# Designing a minibinder against ribosomal protein bS6

The target was the small ribosomal subunit protein bS6 from Prochlorococcus.

Target sequence: MSEQPYYETMYILRPDIPEEEVDSHLKKYSEILEKSETEVLDSQMRGKRRLAYPIAKHKEGIYVQLSHKGNGQQVATLERAMRLSEDVIRYITVKQDGPLPTPKPTSKENEPEKEEVKPTEEKTESPSKDEKKEDSKE

Starting binder sequence: SEEERLKELAEELVEYMLSIYYDFPEFQDKRSEKFFKEIVENAMEEFGITAKEAEELLKLFLKEPDNYSEEEKAIVEYFIKAVKELIEEEENQ

In silico complex, binder last:
């Protein structure tokens, strides 16, 4: 029962490219990985997001997630292709220790709020005065 | 002057690294030294600098970081730790 390490690449495309060019990038990088004998585990557009620090006049970018399993040598080839592209603003690859991702990261459901954050009734401090303390002594 | 040029480069380097940190929150694991190392390596490629040069610039930045939050300064300390690890790895290879 060993962990199956994998690589997770995130890259950001210029927000003003047509959708056809976004799809072209997804296909290009998957093909690069396949030619490097690398298994593509997941490749999905995560949508447009606001950048934390605007770069090259872009305040937004289209995020794409690309998970792949290989021996690590595929990373340099992949990242070189991204660095040469004028459409890729940023990219990073991080090796992950598993478990392997599933290909449906539905959403950022932050806060499945079960409205019950304070069950009070039990915090009535009893008027346990005394004790003491001491004893004091002192 | 060369001191002013290095200070400007140090700020550019830090802003580049911080932008990657904040632009990819999926990797902000609490103990993800892997993420910090990857940020440093990405910056070294982008700026055309060695790990030793990156360390010097990051330390120069921390001498006068008045325009940055305590959180941002703490993150730069993690970048310096990651750079030191990369330097040690290079010397052992």
């Amino acid at each position: 029962m060993s962990e199956q390490p994998y690589y997770e690449t995130m890259y950001i495309l210029r927000p003003d490219i047509p959708e056809e060019e976004v799809d072209s990038h997804l296909k290009k990088y998957s093909e690069i990985l396949e030619k490097s004998e690398t298994e593509v585990l997941d490749s999905q557009m995560r949508g447009k997001r606001r950048l934390a620090y605007p770069i090259a006049k872009h305040k937004e970018g289209i995020y794409v997630q690309l998970s792949h399993k290989g021996n690590g040598q595929q990373v340099a080839t992949l990242e070189r292709a991204m660095r040469l592209s004028e459409d890729v603003i940023r990219y990073i690859t991080v090796k992950q220790d598993g478990p392997l991702p599933t290909p449906k990261p539905t959403s950022k459901e932050n806060e499945p709020e079960k409205e019950e954050v304070k069950p009070t009734e039990e915090k009535t401090e009893s008027p346990s005065k005394d004790e003491k303390k001491e004893d004091s002594k002192e | 002057s060369e001191e002013e040029r290095l200070k400007e480069l140090a700020e550019e380097l830090v802003e580049y690294m911080l932008s990657i940190y904040y632009d990819f929150p999926e990797f902000q694991d609490k103990r993800s030294e892997k993420f910090f190392k990857e940020i440093v390596e990405n910056a070294m490629e982008e700026f055309g600098i060695t790990a030793k040069e990156a360390e010097e610039l990051l330390k120069l930045f921390l001498k006068e970081p008045d325009n940055y939050s305590e959180e941002e300064k703490a993150i730069v300390e993690y970048f310096i730790k990651a750079v030191k690890e990369l330097i040690e790895e290079e010397e052992n290879q």

All structures and binding effects described here were predicted by computation, and none was measured.

## The strand face around target I92

The first design made the change E38L in binder helix 2, where the glutamate lay against the target's strand residues I92, T93 and V94. The prediction was that, should this change be made, recognition of the target would deteriorate sharply. Leucine still reached I92 and V94 but left T93, suggesting that a branched hydrocarbon fitted here less well than a flexible chain with a polar tip. The starting binder remained the incumbent, the best design so far.

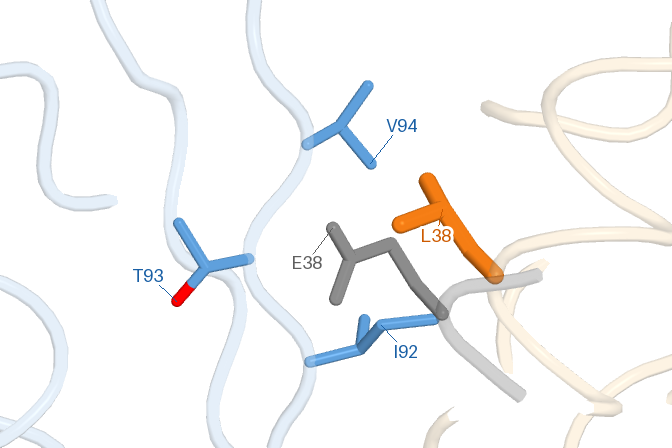
E38L beside target I92, T93 and V94, with the old side chain in gray, the new one in orange and target residues in blue. These views use one predicted model apiece and draw its polar contacts as dashes; the description keeps to bonds found in a majority of the models.

F27H altered a binder loop residue whose ring rested on target E8, M10, I92 and V94. It was evaluated for its effect on binding, and the computed call was unfavorable. Histidine kept V94 and hydrogen-bonded to target Q96, but lost the other partners, while binder F35 parted from I92. The polar bond apparently did not repay the lost nonpolar packing.

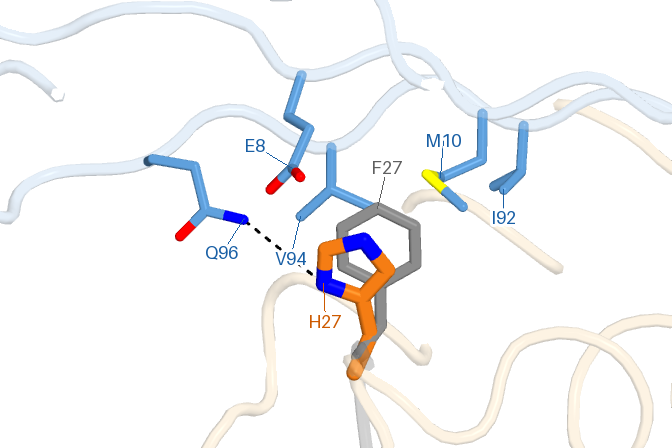
F27H with target E8, M10, I92, V94 and Q96.

E38R reversed the charge of the binder glutamate lying across target I92, T93 and V94. Relative to the incumbent, it made the predicted interaction much stronger. Arginine preserved that packing and added a salt bridge to target E79 and a hydrogen bond to the T93 backbone, although binder I20 lost touch with target R90. Its long stem probably covered the strand while its charged tip reached polar partners. This design became the incumbent.

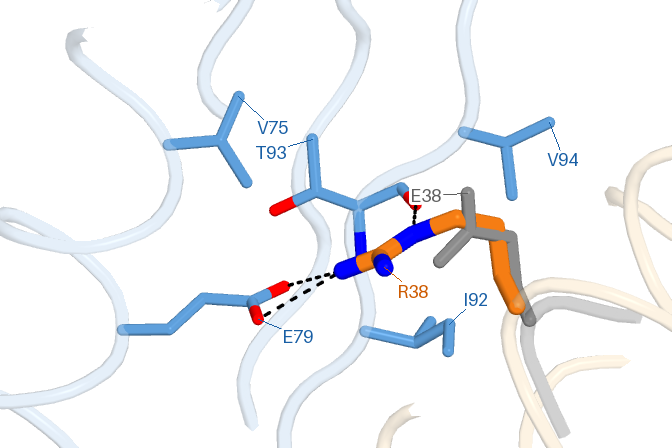
E38R with target V75, E79, I92, T93 and V94.

R38A cut the new arginine back to a methyl group, removing the atoms that reached target E79. What this did, in the model, was reduce binding. Alanine touched only target I92, which supported the idea that the arginine contributed through its own contacts, beyond simply displacing an acid. R38 stayed.

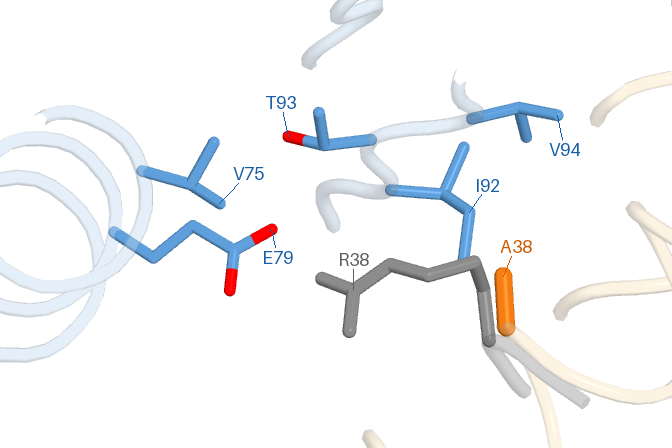
R38A with target V75, E79, I92, T93 and V94.

## The edge around target Y53

Y16F removed the hydroxyl from a tyrosine in binder helix 1 that had no steady target contact in the incumbent. With this change, recognition was expected to continue essentially unaltered. Phenylalanine found no lasting partner either, so the hydroxyl seemed to matter little, and the tyrosine was retained.

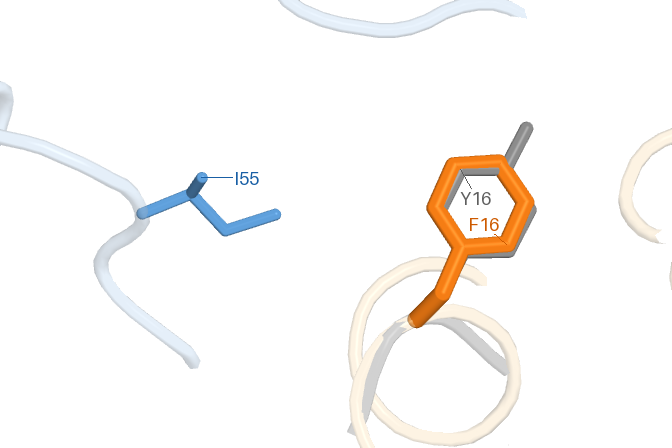
Y16F with target I55.

E15D shortened an acidic side chain in binder helix 1 that only grazed target Y53 and I55. The computed verdict on binding was neutral. Aspartate lay against Y53 and hydrogen-bonded to it, yet the incumbent stood. A new bond at an exposed edge may be worth little, because water offers the same groups similar partners.

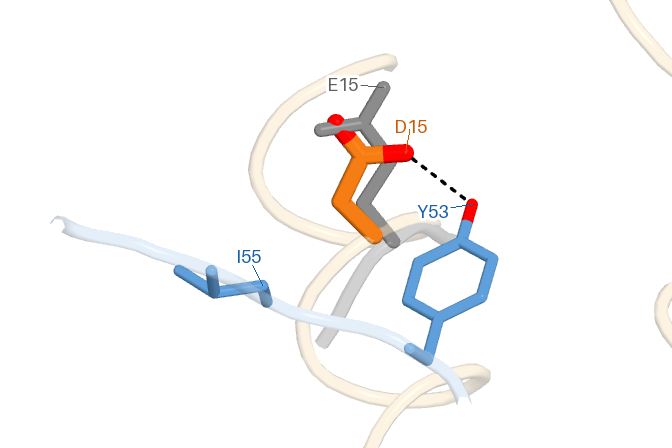
E15D with target Y53 and I55.

E72F placed an aromatic ring in binder helix 4, where the glutamate just brushed target Y53. Compared with the incumbent, the modelled interaction was weaker. Phenylalanine merely skimmed target Y53 and I55. It may have exposed nonpolar surface without burying enough in return, though such faint contacts did not establish a cause.

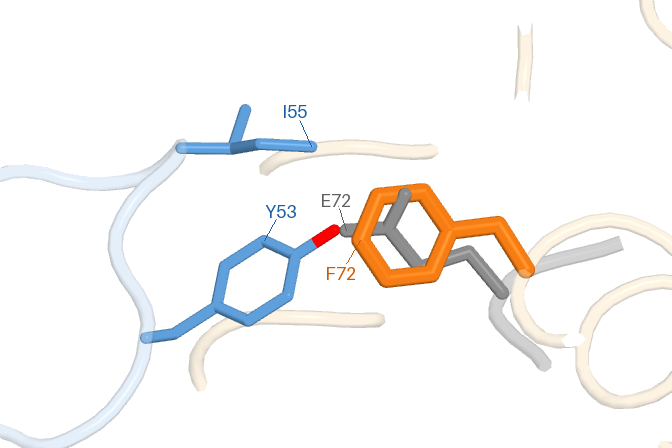
E72F with target Y53 and I55.

## The central patch and its rim

F24L changed a binder loop residue nestled among target M10, Y11, I12, Y63, R90, Y91 and I92. Its predicted effect was to reduce binding greatly. Leucine lost Y11 and Y63 while keeping the rest. Elsewhere, binder D23 gained target A52, binder F35 gained target V94, and binder R38 lost its packing on target T93. Since both side chains are hydrophobic, the site probably needed the size and flat shape of the ring.

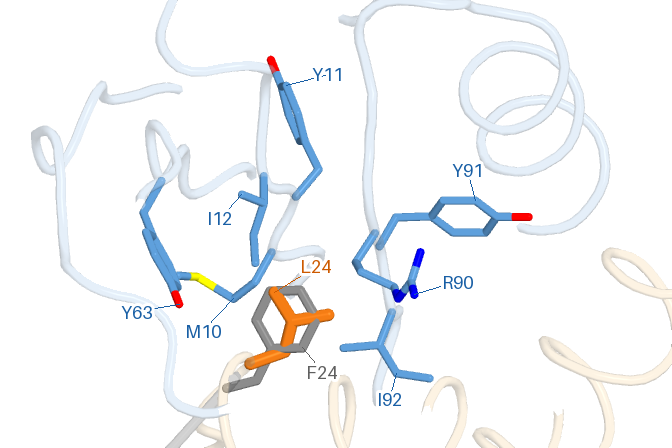
F24L with target M10, Y11, I12, Y63, R90, Y91 and I92.

R38K offered a different positive group in place of the arginine that paired with target E79 and spanned I92, T93 and V94. Should lysine be substituted, the model indicated, recognition would deteriorate. The salt bridge and the packing on I92 and T93 survived, but the V94 contact and the bond to the T93 backbone did not. Charge alone therefore seemed insufficient, as arginine's broad guanidinium group can serve several partners at once.

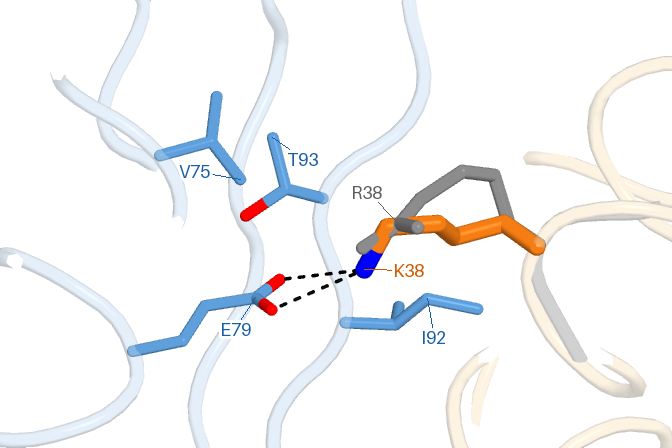
R38K with target V75, E79, I92 and T93, the old binder superimposed on the new pose.

R38H put a short, mostly uncharged ring at the same position, from which arginine reached target E79 and the I92 to V94 stretch. The computed call was strongly unfavorable. Histidine touched only V94, and probably lacked both the reach and the charge to engage E79. The contacts alone did not explain why it cost more than alanine.

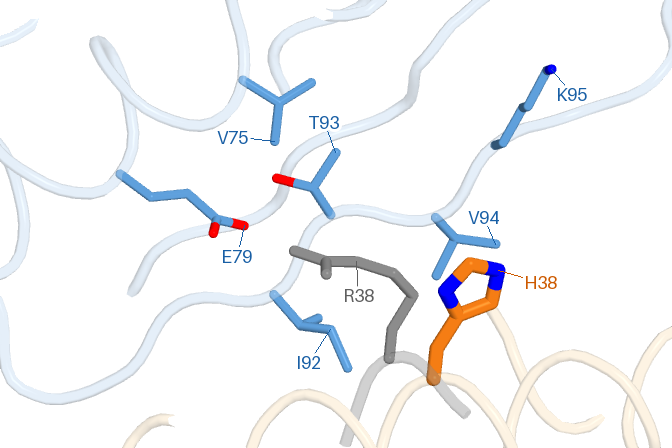
R38H with target V75, E79, I92, T93, V94 and K95.

## The borders of the interface

E72K reversed the charge of the helix 4 glutamate at the fringe of target Y53. Relative to the incumbent, the predicted interaction was neither stronger nor weaker. Lysine stayed just as marginal, and E72 was kept. Taken with E72F, this suggested a position indifferent to the sign of its charge but better left polar.

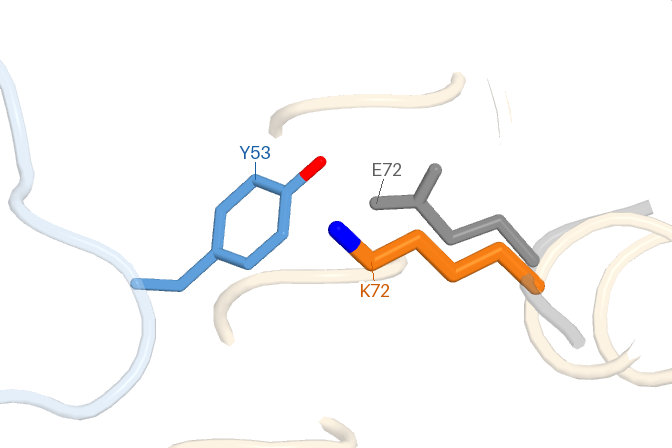
E72K with target Y53.

F27K introduced a positive charge in place of the binder ring that covered target E8, M10, I92 and V94. What it did to predicted binding was reduce it severely. Lysine formed a salt bridge with target E8 and a hydrogen bond with Q65, but came close to the target's positive R46 and abandoned the nonpolar patch. Binder F24 also lost target Y63, although binder K34 and N42 gained contacts. Lost packing and charge repulsion likely outweighed the new bonds.

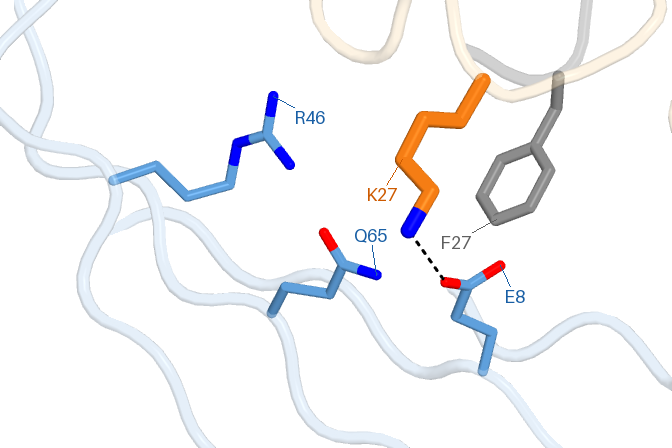
F27K with target E8, R46 and Q65, the old binder superimposed on the new pose.

Y22F took the hydroxyl from a tyrosine in binder helix 1 that leaned on target Y53. Recognition was expected to remain about the same. Phenylalanine kept the contact, implying that the ring was the useful part. Binder D23 gained packing on Y53 and binder R38 lost it on target T93, with no evident net effect. The change was not adopted.

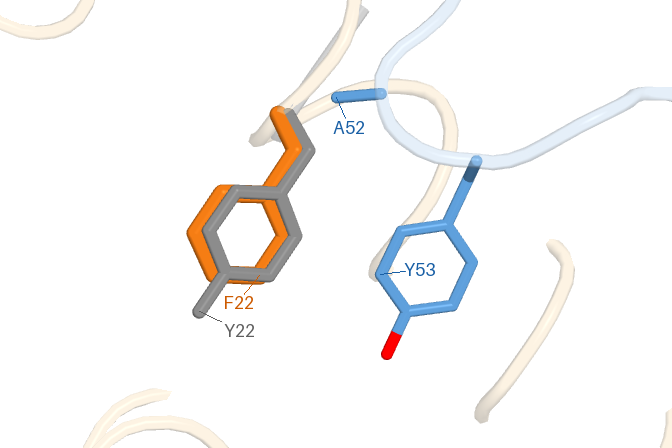
Y22F with target A52 and Y53.

F27N replaced the ring over target E8, M10, I92 and V94 with a small neutral amide. On evaluation, the predicted effect on binding was unfavorable. Asparagine made only glancing contact with target I92, V94 and Q96. Even without an added charge, leaving this patch uncovered appeared to carry a cost.

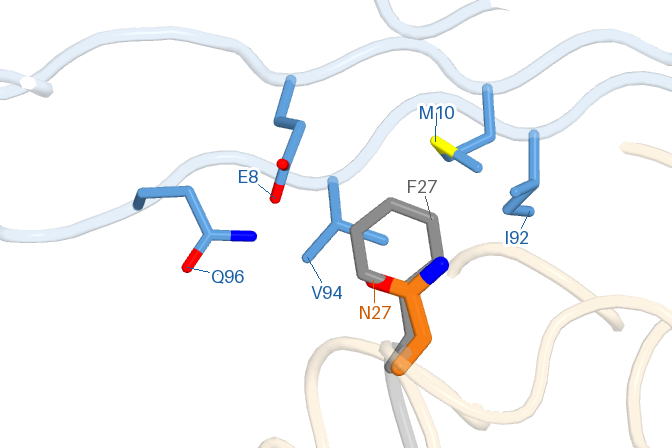
F27N with target E8, M10, I92, V94 and Q96.

K34L removed a lysine in binder helix 2 that formed a salt bridge with target D97. Against the incumbent, the modelled interaction was about equally strong. Leucine only brushed target V94 and K95, and a salt bridge appeared between binder E46 and target R83. Either the original pair was worth little or the new one offset its loss. K34 was retained.

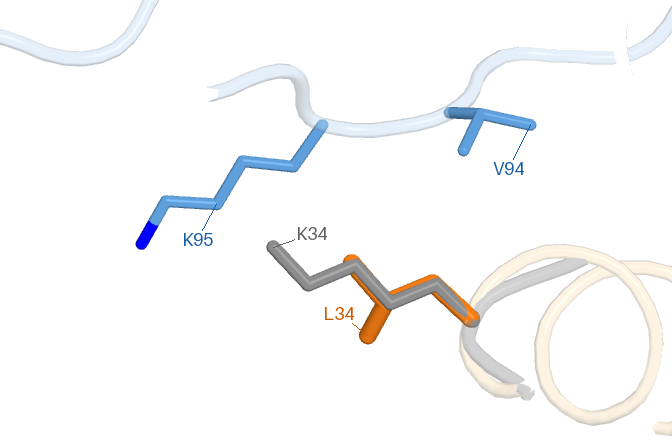
K34L with target V94 and K95, the old binder superimposed on the new pose.

## The surface between the target's loop and strands

S19L enlarged a serine in binder helix 1 that sat against target Y53 and I55 and hydrogen-bonded to target R90. The change was computed to reduce binding. Leucine touched Y53 and R90 but gave up I55 and the hydrogen bond. Neighboring contacts shifted too, including a new salt bridge from binder D23 to R90. A small hydroxyl probably suited this space better than added bulk.

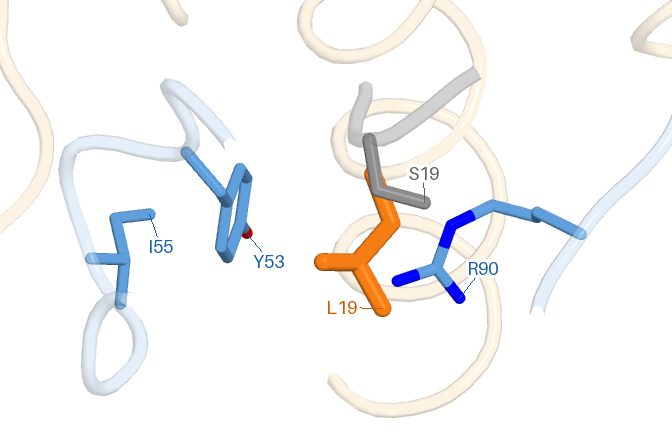
S19L with target Y53, I55 and R90.

F27L kept a hydrophobic side chain in place of the ring that bridged target E8, M10, I92 and V94. Should leucine take this position, recognition was predicted to deteriorate. It held E8 and M10 but fell short of I92 and V94, while binder D23 gained contacts with target A52 and R90. Like the other replacements for F27, it failed to span the patch, which was the likely common weakness.

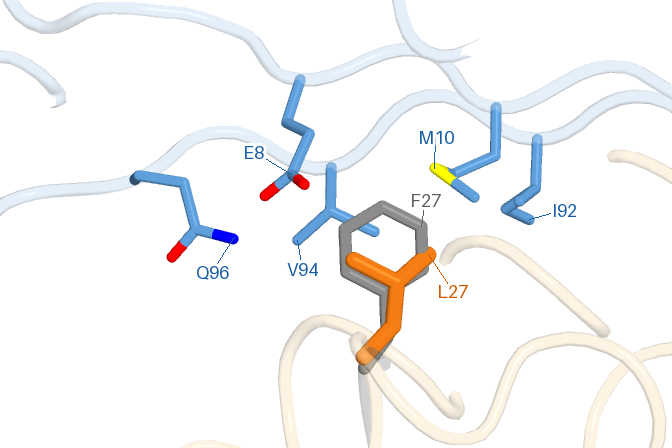
F27L with target E8, M10, I92, V94 and Q96.

D23N neutralized an aspartate in binder helix 1 that rested on target L51, hydrogen-bonded to the backbone of A52 and Y53, and bonded through its own backbone to target Y63. The computed call on binding was favorable. Asparagine kept all of these and added packing on Y53. In addition, binder E15 bonded to Y53, while binder I20 and E26 met target R90 and M10, respectively. An amide is less costly to withdraw from water than a carboxylate and can donate as well as accept hydrogen bonds, which may explain the gain. This design became the incumbent.

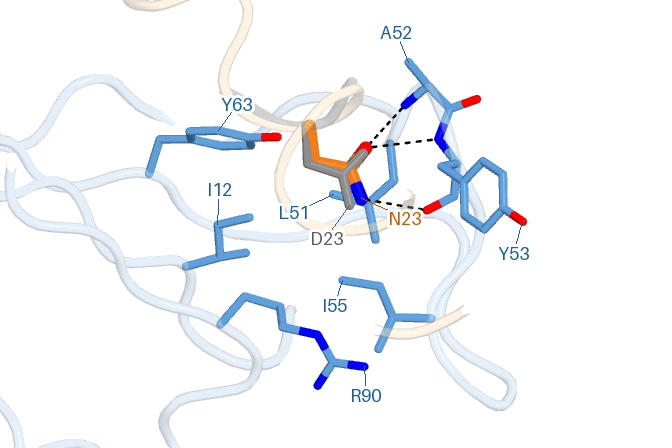
D23N with target I12, L51, A52, Y53, I55, Y63 and R90.

Y22F was then made on the new incumbent, where the tyrosine still lay against target Y53, now with N23 beside it. The predicted interaction was again neither stronger nor weaker. Phenylalanine preserved the ring contact, although binder E15 lost its packing on Y53. The hydroxyl seemed dispensable in both backgrounds, and the incumbent was left unchanged.

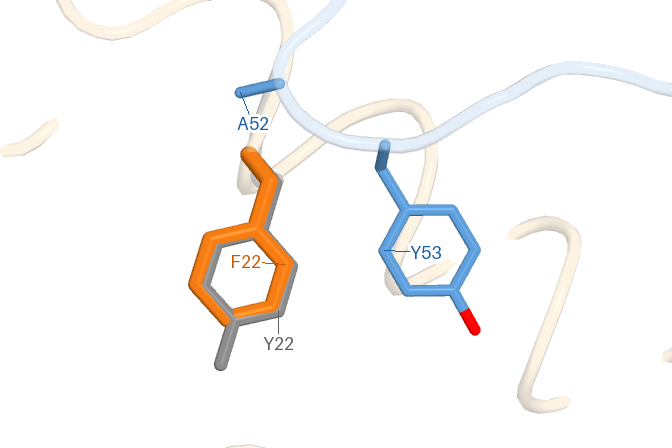
Y22F with target A52 and Y53.

## What the target wants from a binder

The best design overall carried E38R+D23N. It was predicted to bind far better than the starting binder, and its interface was modelled with confidence.

Final binder sequence: SEEERLKELAEELVEYMLSIYYNFPEFQDKRSEKFFKRIVENAMEEFGITAKEAEELLKLFLKEPDNYSEEEKAIVEYFIKAVKELIEEEENQ

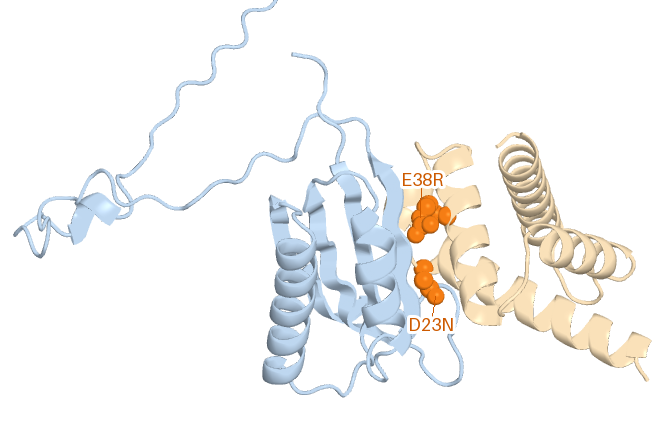
The whole final complex, with the target in pale blue, the binder in pale orange and side chains that differ from the start as orange spheres.

The predictions favored phenylalanine at binder positions 24 and 27, covering the target's strand surface around M10 and I92. Leucine was an inadequate substitute at either, and polar or charged replacements at 27 fared poorly even when they made new bonds. At binder position 38 they favored arginine, which combined packing along target I92 to V94, a backbone hydrogen bond and a salt bridge to E79. Lysine supplied only part of that combination.

Near the target's L51 to I55 loop, the predictions favored a neutral amide at binder position 23 and small, polar serine over leucine at 19. Binder positions 15, 16, 22 and 34 tolerated the changes tried, and 72 accepted either charge. The changes to avoid, by these predictions, were shrinking the central rings, placing a positive charge at 27 near target R46, and adding hydrophobic bulk at 19 or 72.